The target is a DRTGG domain-containing protein from a Spirochaetaceae bacterium.

Target sequence: MTVEEIVKIVNGSIVTSTDISHNHAVSYGFASDLMSDVLTVTADQVLLITGLSNAQTVRTAMMSDIHVVLFGRNKKVTAEMRSLAEQNEIVLLSTAYSVFRAAGELYRAGLKPIF

Starting nanobody, numbered sequentially along the chain: QVQLVESGGGLVQAGDSLRLSCAASGRTSEDFAEGWFRQALGKEREFVAVIIPLLDFTYYTDSVKGRFTISRDNAKNTVYLQMNSLKPEDTAVYYCARGVIRRGFPFYKADKYDYWGQGTQVTVSS

The two are predicted to dock like this:
């Protein structure tokens, strides 16, 4: 599943620079606001779906080698978050959907669970 | 640039508690994963616990979960390992370490840590 497909499915937007034009396709979804659980994820090609929009979330994604993060409920993405993500090859996405709705639509579209 | 010194080891009986300390000196602007590893005689160094203050994250190897607690005193730049309900299997040299936080940093792998203490012996008799 590509970034373009994700954005279409959740009626979302890319909030990092389009210069991060990347082959960051994802096969798995992981929805959590608990960053300690995210840090234990070892699978590749993971989309993180979260309502926790802060710099710590971006750093957690970096440490878990996650390249695509989707924020629910149009949570604000700060300049600090965008800068961190761009420096670390992370694409940040936003949607008006709740975390549950976003995860549900992506699961129905073929995104696989980790657990 | 960073020097780590462990203390608090000793000889205790099974069921006892010990608290290890890892005092750091020197300064950097870097953020660290701050871990405890142990090495029993004739064995390889193994992961015990980690604290990552930047992420408010702690993690433990399965054999110590519920018995050991890692914590940090920011003012003293010191990391602690509280070891309760000690077993003879916990006998080892305990090392503290710091690893610079970076993409995909595997916090459980000793060879990825950048700074090491000299170790403190913990011996648990039956």
């Amino acid at each position: 599943m590509t970034v373009e497909e994700i954005v279409k499915i959740v009626n979302g937007s890319i909030v990092t620079s389009t210069d991060i034009s990347h082959n960051h396709a994802v096969s798995y979804g992981f929805a959590s606001d608990l960053m300690s659980d995210v840090l234990t994820v070892t699978a590749d090609q993971v989309l993180l779906i979260t309502g926790l929009s802060n710099a710590q979330t971006v750093r957690t994604a970096m440490m878990s080698d996650i390249h695509v993060v989707l924020f629910g409920r149009n949570k604000k993405v700060t300049a600090e978050m965008r800068s961190l993500a761009e420096q670390n090859e992370i694409v940040l996405l936003s949607t008006a959907y709740s975390v549950f709705r976003a995860a549900g639509e992506l699961y129905r579209a073929g995104l696989k669970p980790i657990f | 640039q960073v020097q780590l010194v462990e203390s608090g080891g000793g000889l205790v009986q099974a069921g006892d508690s010990l608290r290890l300390s890892c005092a750091a000196s020197g300064r950097t602007s870097e953020d660290f994963a701050e871990g405890w590893f142990r090495q029993a005689l004739g064995k390889e160094r193994e992961f015990v616990a980690v604290i990552i203050p930047l992420l408010d994250f702690t993690y433990y190897t399965d054999s110590v979960k519920g018995r050991f607690t890692i914590s940090r005193d920011n003012a003293k730049n010191t990391v602690y390992l509280q070891m309760n309900s000690l077993k003879p299997e916990d006998t080892a040299v305990y090392y503290c370490a710091r690893g610079v936080i970076r993409r995909g940093f595997p916090f459980y792998k000793a060879d990825k840590y950048d700074y090491w203490g000299q170790g403190t012996q913990v011996t648990v008799s039956s």

All structures and binding effects described here are computed predictions, not measurements.

The first design, D56S/R103S/G104R, is expected to be a weaker binder than the starting nanobody, which remains the parent. In the parent's CDR3, R103 forms a salt bridge with target D65 and hydrogen-bonds to the backbone of N88, while G104 pairs backbone to backbone with target M62 and M63. D56 in CDR2 only grazes target Q56. The mutant has no reliable pose. Losing the salt bridge is a plausible cost, but the three mutations cannot be judged separately.

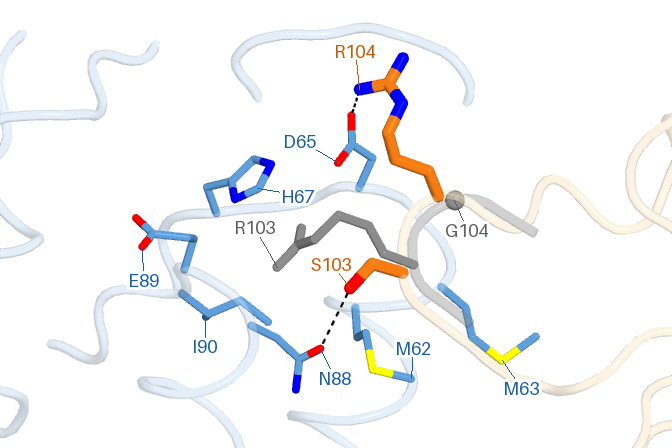
G104R and R103S near target M62, M63, D65 and N88, with old side chains in gray, new ones in orange and target residues in blue. These views use one predicted model apiece and draw its polar contacts as dashes; the text goes by what most predictions agree on, which may be fewer bonds.

F107I ranks about level with the parent and is not kept. This CDR3 phenylalanine only brushes target L39, and isoleucine similarly brushes L39 and M63. So light a contact apparently accepts either hydrophobic shape.

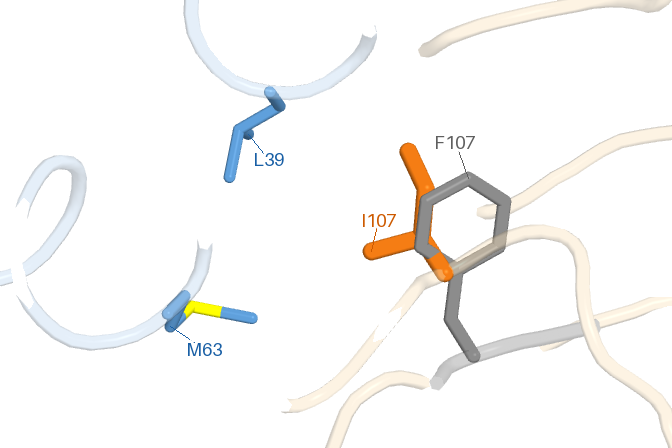
F107I beside target L39 and M63.

With L54Y, in CDR2, the calculation shows no clear preference, so the parent stands. Tyrosine preserves leucine's packing against target R59 and extends to M62, while the backbone hydrogen bond to target Q56 passes to binder L55. The larger ring fits without an evident advantage.

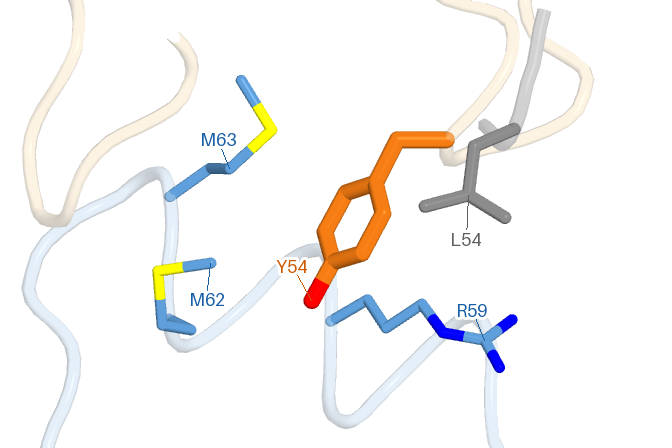
L54Y with target R59, M62 and M63.

Y59E is disfavored by the calculation and discarded. The CDR2 tyrosine rests against target T40, whereas the glutamate design cannot be placed with confidence. A charged carboxylate is probably a poor substitute for the ring's nonpolar surface.

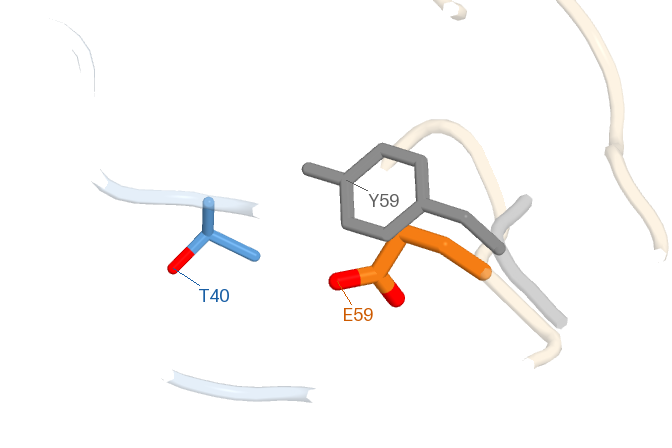
Y59E next to target T40.

F105V ranks far lower than the parent. F105, in CDR3, packs against target M63, and with valine no dependable pose emerges. Aromatic rings pair well with methionine's polarizable sulfur, and valine is likely too short to replace that contact.

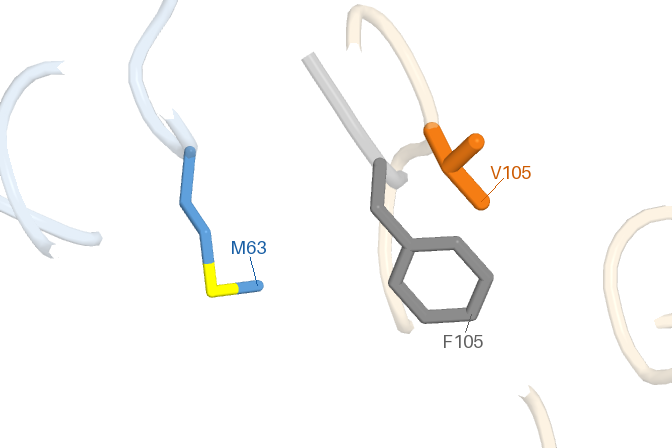
F105V near target M63, with the variant laid onto the parent's pose.

I52F is expected to be a much weaker binder and is also dropped. I52 meets the same target methionine, M63, from CDR2, and the mutant's placement is uncertain. Both side chains are hydrophobic, so the likely difficulty is fitting a rigid ring into a space suited to isoleucine.

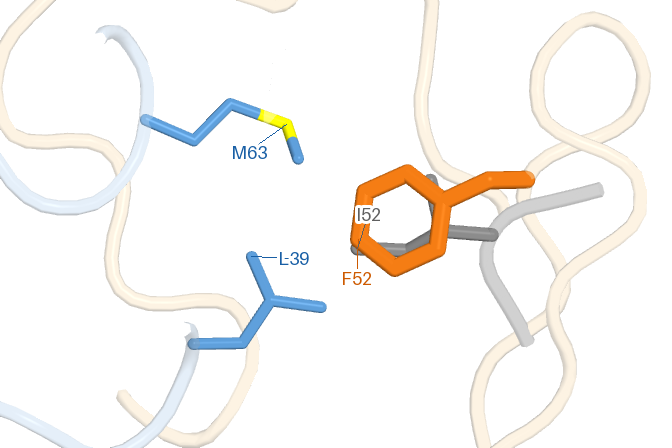
I52F with target L39 and M63.

The calculation strongly disfavors E30S/F57K/I101V, leaving the parent unchanged. E30 in CDR1 has no consistent contact, but F57 in CDR2 lies against target S36 and L39, and I101 in CDR3 against M63. No convincing complex is predicted. Putting a charge beside L39 or trimming the contact with M63 could each be responsible.

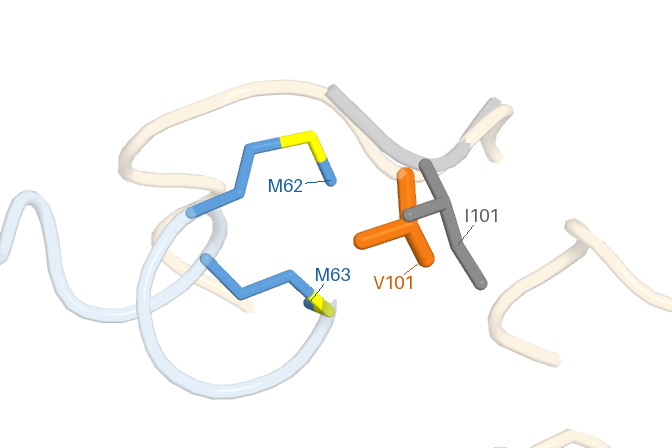
I101V near target M62 and M63, with the variant laid onto the parent's pose.

P106Y ranks higher and becomes the parent. The CDR3 proline makes no lasting contact, whereas tyrosine packs against target S64 and hydrogen-bonds to its backbone. Other binder residues adjust: L55 moves from target L39 to Q56, Y59 gains S36, F107 gains T40, and I52 loses M63. The benefit may come from the new contact, from freeing the loop of proline's constraint, or from both.

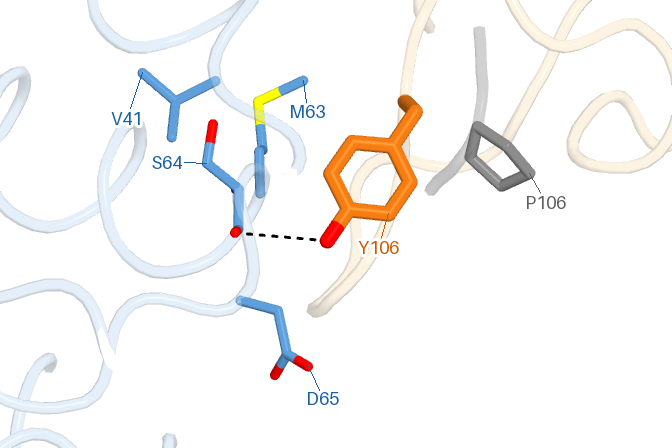
P106Y among target V41, M63, S64 and D65.

E34D/F57M/Y106N ranks far below this new parent and is set aside. Binder position 34 has no steady contact in either form, and M57 covers the same target residues as F57, namely M35, S36 and L39. N106, however, gives up the interactions with S64 and only skims target T42. That loss is a reasonable suspect, though an indirect effect of the other mutations remains possible.

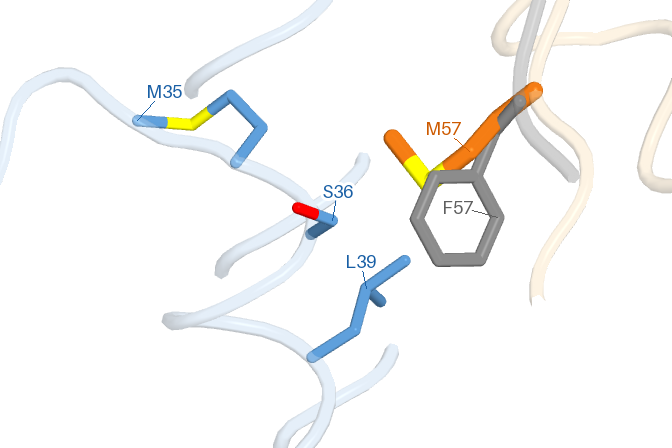
F57M against target M35, S36 and L39.

Y108W is favored by the calculation and is carried forward. Both aromatic residues pack from CDR3 against target T42, and the larger indole may cover it better. Elsewhere, binder L55 regains target L39 but leaves R59, Y59 leaves S36, and R103 leaves M62, so the contacts alone do not explain the gain.

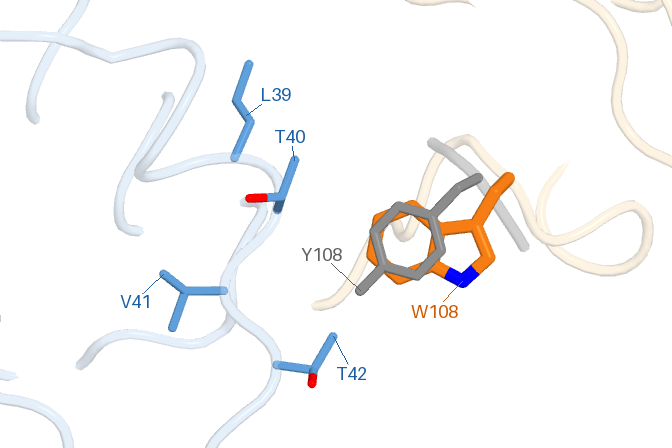
Y108W with target L39, T40, V41 and T42.

L55I leaves predicted binding essentially unchanged, and leucine stays. Isoleucine keeps the CDR2 contacts with target L39 and Q56, including the backbone hydrogen bond to Q56, and adds R59. The site seems to accept either branching pattern.

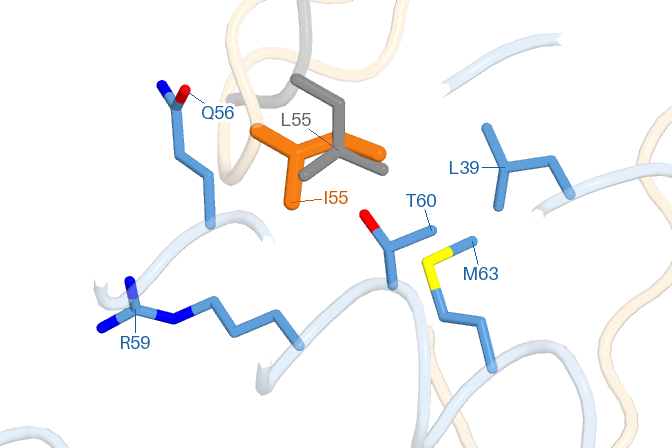
L55I among target L39, Q56, R59, T60 and M63.

F57M on its own also ranks alongside the parent and is not adopted. Methionine lies against target S36 and L39 just as phenylalanine does, suggesting that aromaticity is unnecessary here. The result also makes F57M a less likely cause of the decline in E34D/F57M/Y106N.

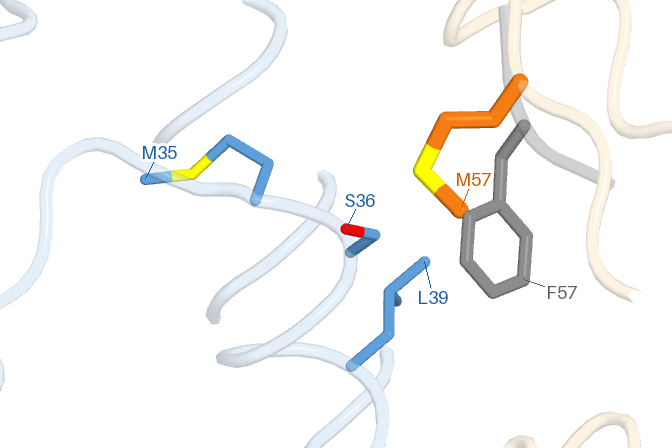
F57M beside target M35, S36 and L39.

R102N/G104S/F107Y, all in CDR3, is expected to be a far weaker binder, so the parent is retained. Position 102 barely reaches target M62 and M63 with either side chain. S104 keeps glycine's backbone hydrogen bond to M63 but loses the one to M62. Y107 packs against target L39, which F107 only brushes, while binder Y106 loses its packing on S64. The loop may sit less well, but no single mutation can be blamed.

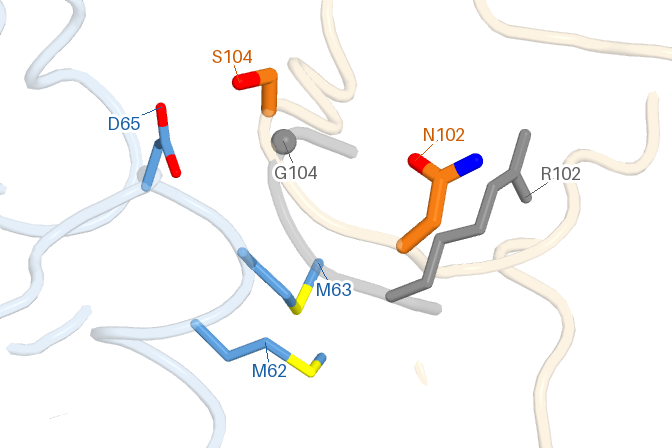
G104S and R102N near target M62, M63 and D65.

L54Y/F57M/G104R is expected to be a stronger binder and becomes the parent. Y54 adds target M62 and M63 to leucine's contact with R59, and M57 shifts from L39 toward M35 while keeping S36. R104 gives up glycine's backbone bond to target M62, retains the one to M63, and forms salt bridges with D44 and D65.

Because L54Y and F57M were each neutral in earlier parents, the new charge pairing is an attractive explanation, although G104R is not tested alone. It also appeared in the lower-ranked first design, which differed in several ways, including the absence of R103.

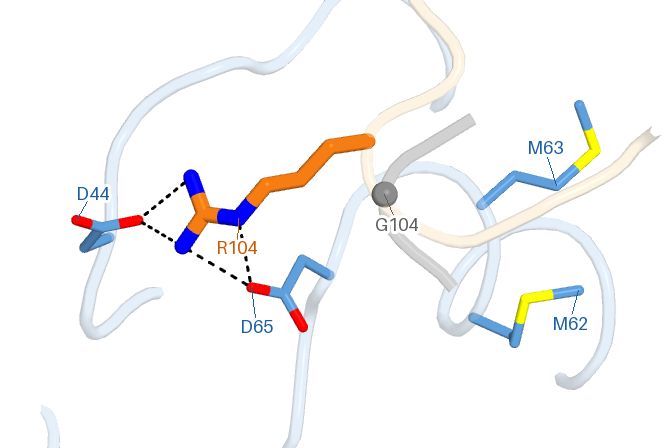
G104R with target D44, M62, M63 and D65.

Y59L ranks higher still and is kept. Tyrosine packs against target S36 and T40, while leucine touches only S36, so added contact cannot account for the gain. Taken with Y59E, the result suggests that this position suits a nonpolar side chain and does not need a ring.

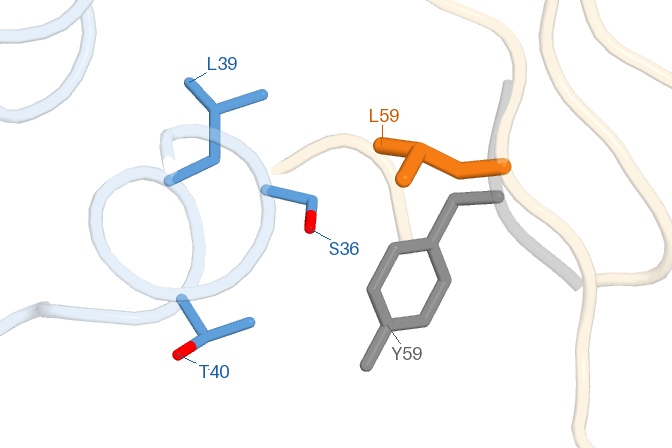
Y59L near target S36, L39 and T40.

R103F is strongly disfavored and is not retained. Phenylalanine packs against target M62, D65 and N88, but can supply neither arginine's salt bridge to D65 nor its hydrogen bond to the N88 backbone. Binder L59 also loses target S36. This single mutation suggests that packing cannot replace the polar interactions at position 103.

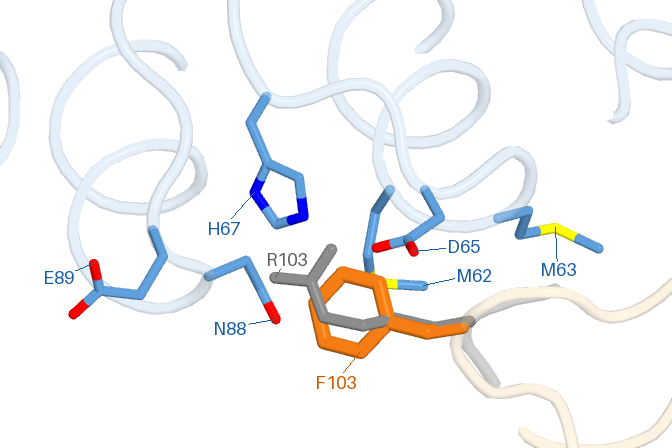
R103F among target M62, D65, H67 and N88.

R104Y ranks lower, so arginine stays. Tyrosine preserves the backbone bond to target M63 and both packs against and hydrogen-bonds to D65, but the salt bridges to D44 and D65 disappear. A neutral donor appears to serve this acidic patch less well than a positive charge.

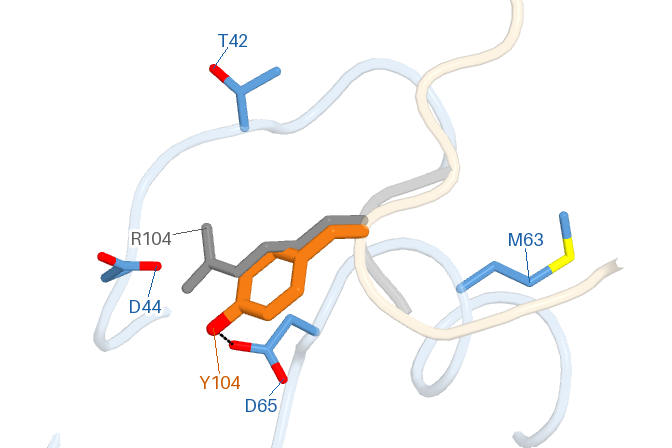
R104Y with target T42, D44, M63 and D65.

W108Y, a reversion, is expected to be a much weaker binder and is rejected. W108 now spans target T40 and T42, and restoring tyrosine leaves no trustworthy pose. Earlier parents accommodated tyrosine, so the interface may have grown more dependent on the larger ring as other positions changed.

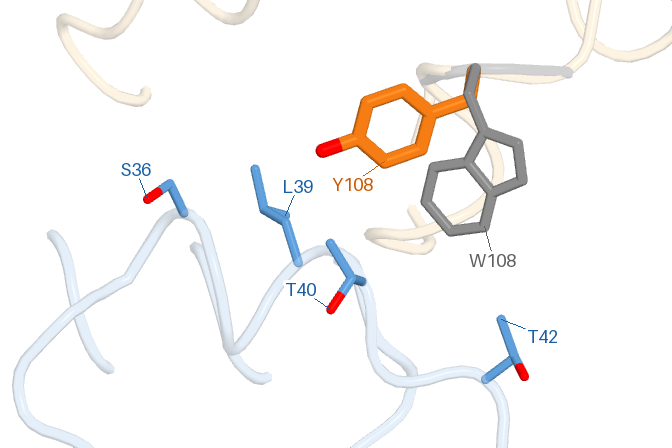
W108Y near target S36, L39, T40 and T42, with the variant laid onto the parent's pose.

The best design overall carries L54Y/F57M/Y59L/G104R/P106Y/Y108W. It ranks far above the starting nanobody, and its interface is predicted with confidence.

Final sequence: QVQLVESGGGLVQAGDSLRLSCAASGRTSEDFAEGWFRQALGKEREFVAVIIPYLDMTLYTDSVKGRFTISRDNAKNTVYLQMNSLKPEDTAVYYCARGVIRRRFYFWKADKYDYWGQGTQVTVSS

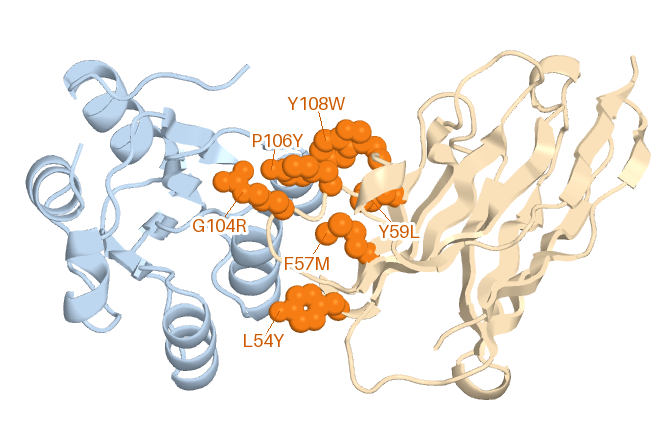
The whole final complex, with the target in pale blue, the binder in pale orange and side chains that differ from the start as orange spheres.

The predictions favor a binder that surrounds target M63 with hydrophobic side chains, here Y54, L55, I101 and F105, and hydrogen-bonds to its backbone through residues 104 and 105. Beside that patch, they favor arginines at binder positions 103 and 104, which together engage target D44, D65 and the backbone of N88.

Along the target surface from M35 to T42, they favor large aromatics in CDR3, with Y106 now on T42, F107 on L39 and T40, and W108 on T40 and T42. In CDR2, leucine is preferred at 59, beside target S36, while positions 54, 55 and 57 tolerate the hydrophobic alternatives tried. The changes to avoid, by these predictions, are shrinking binder F105 or W108, putting a ring at 52, placing an acidic residue at 59, and removing the positive charge from 103 or 104.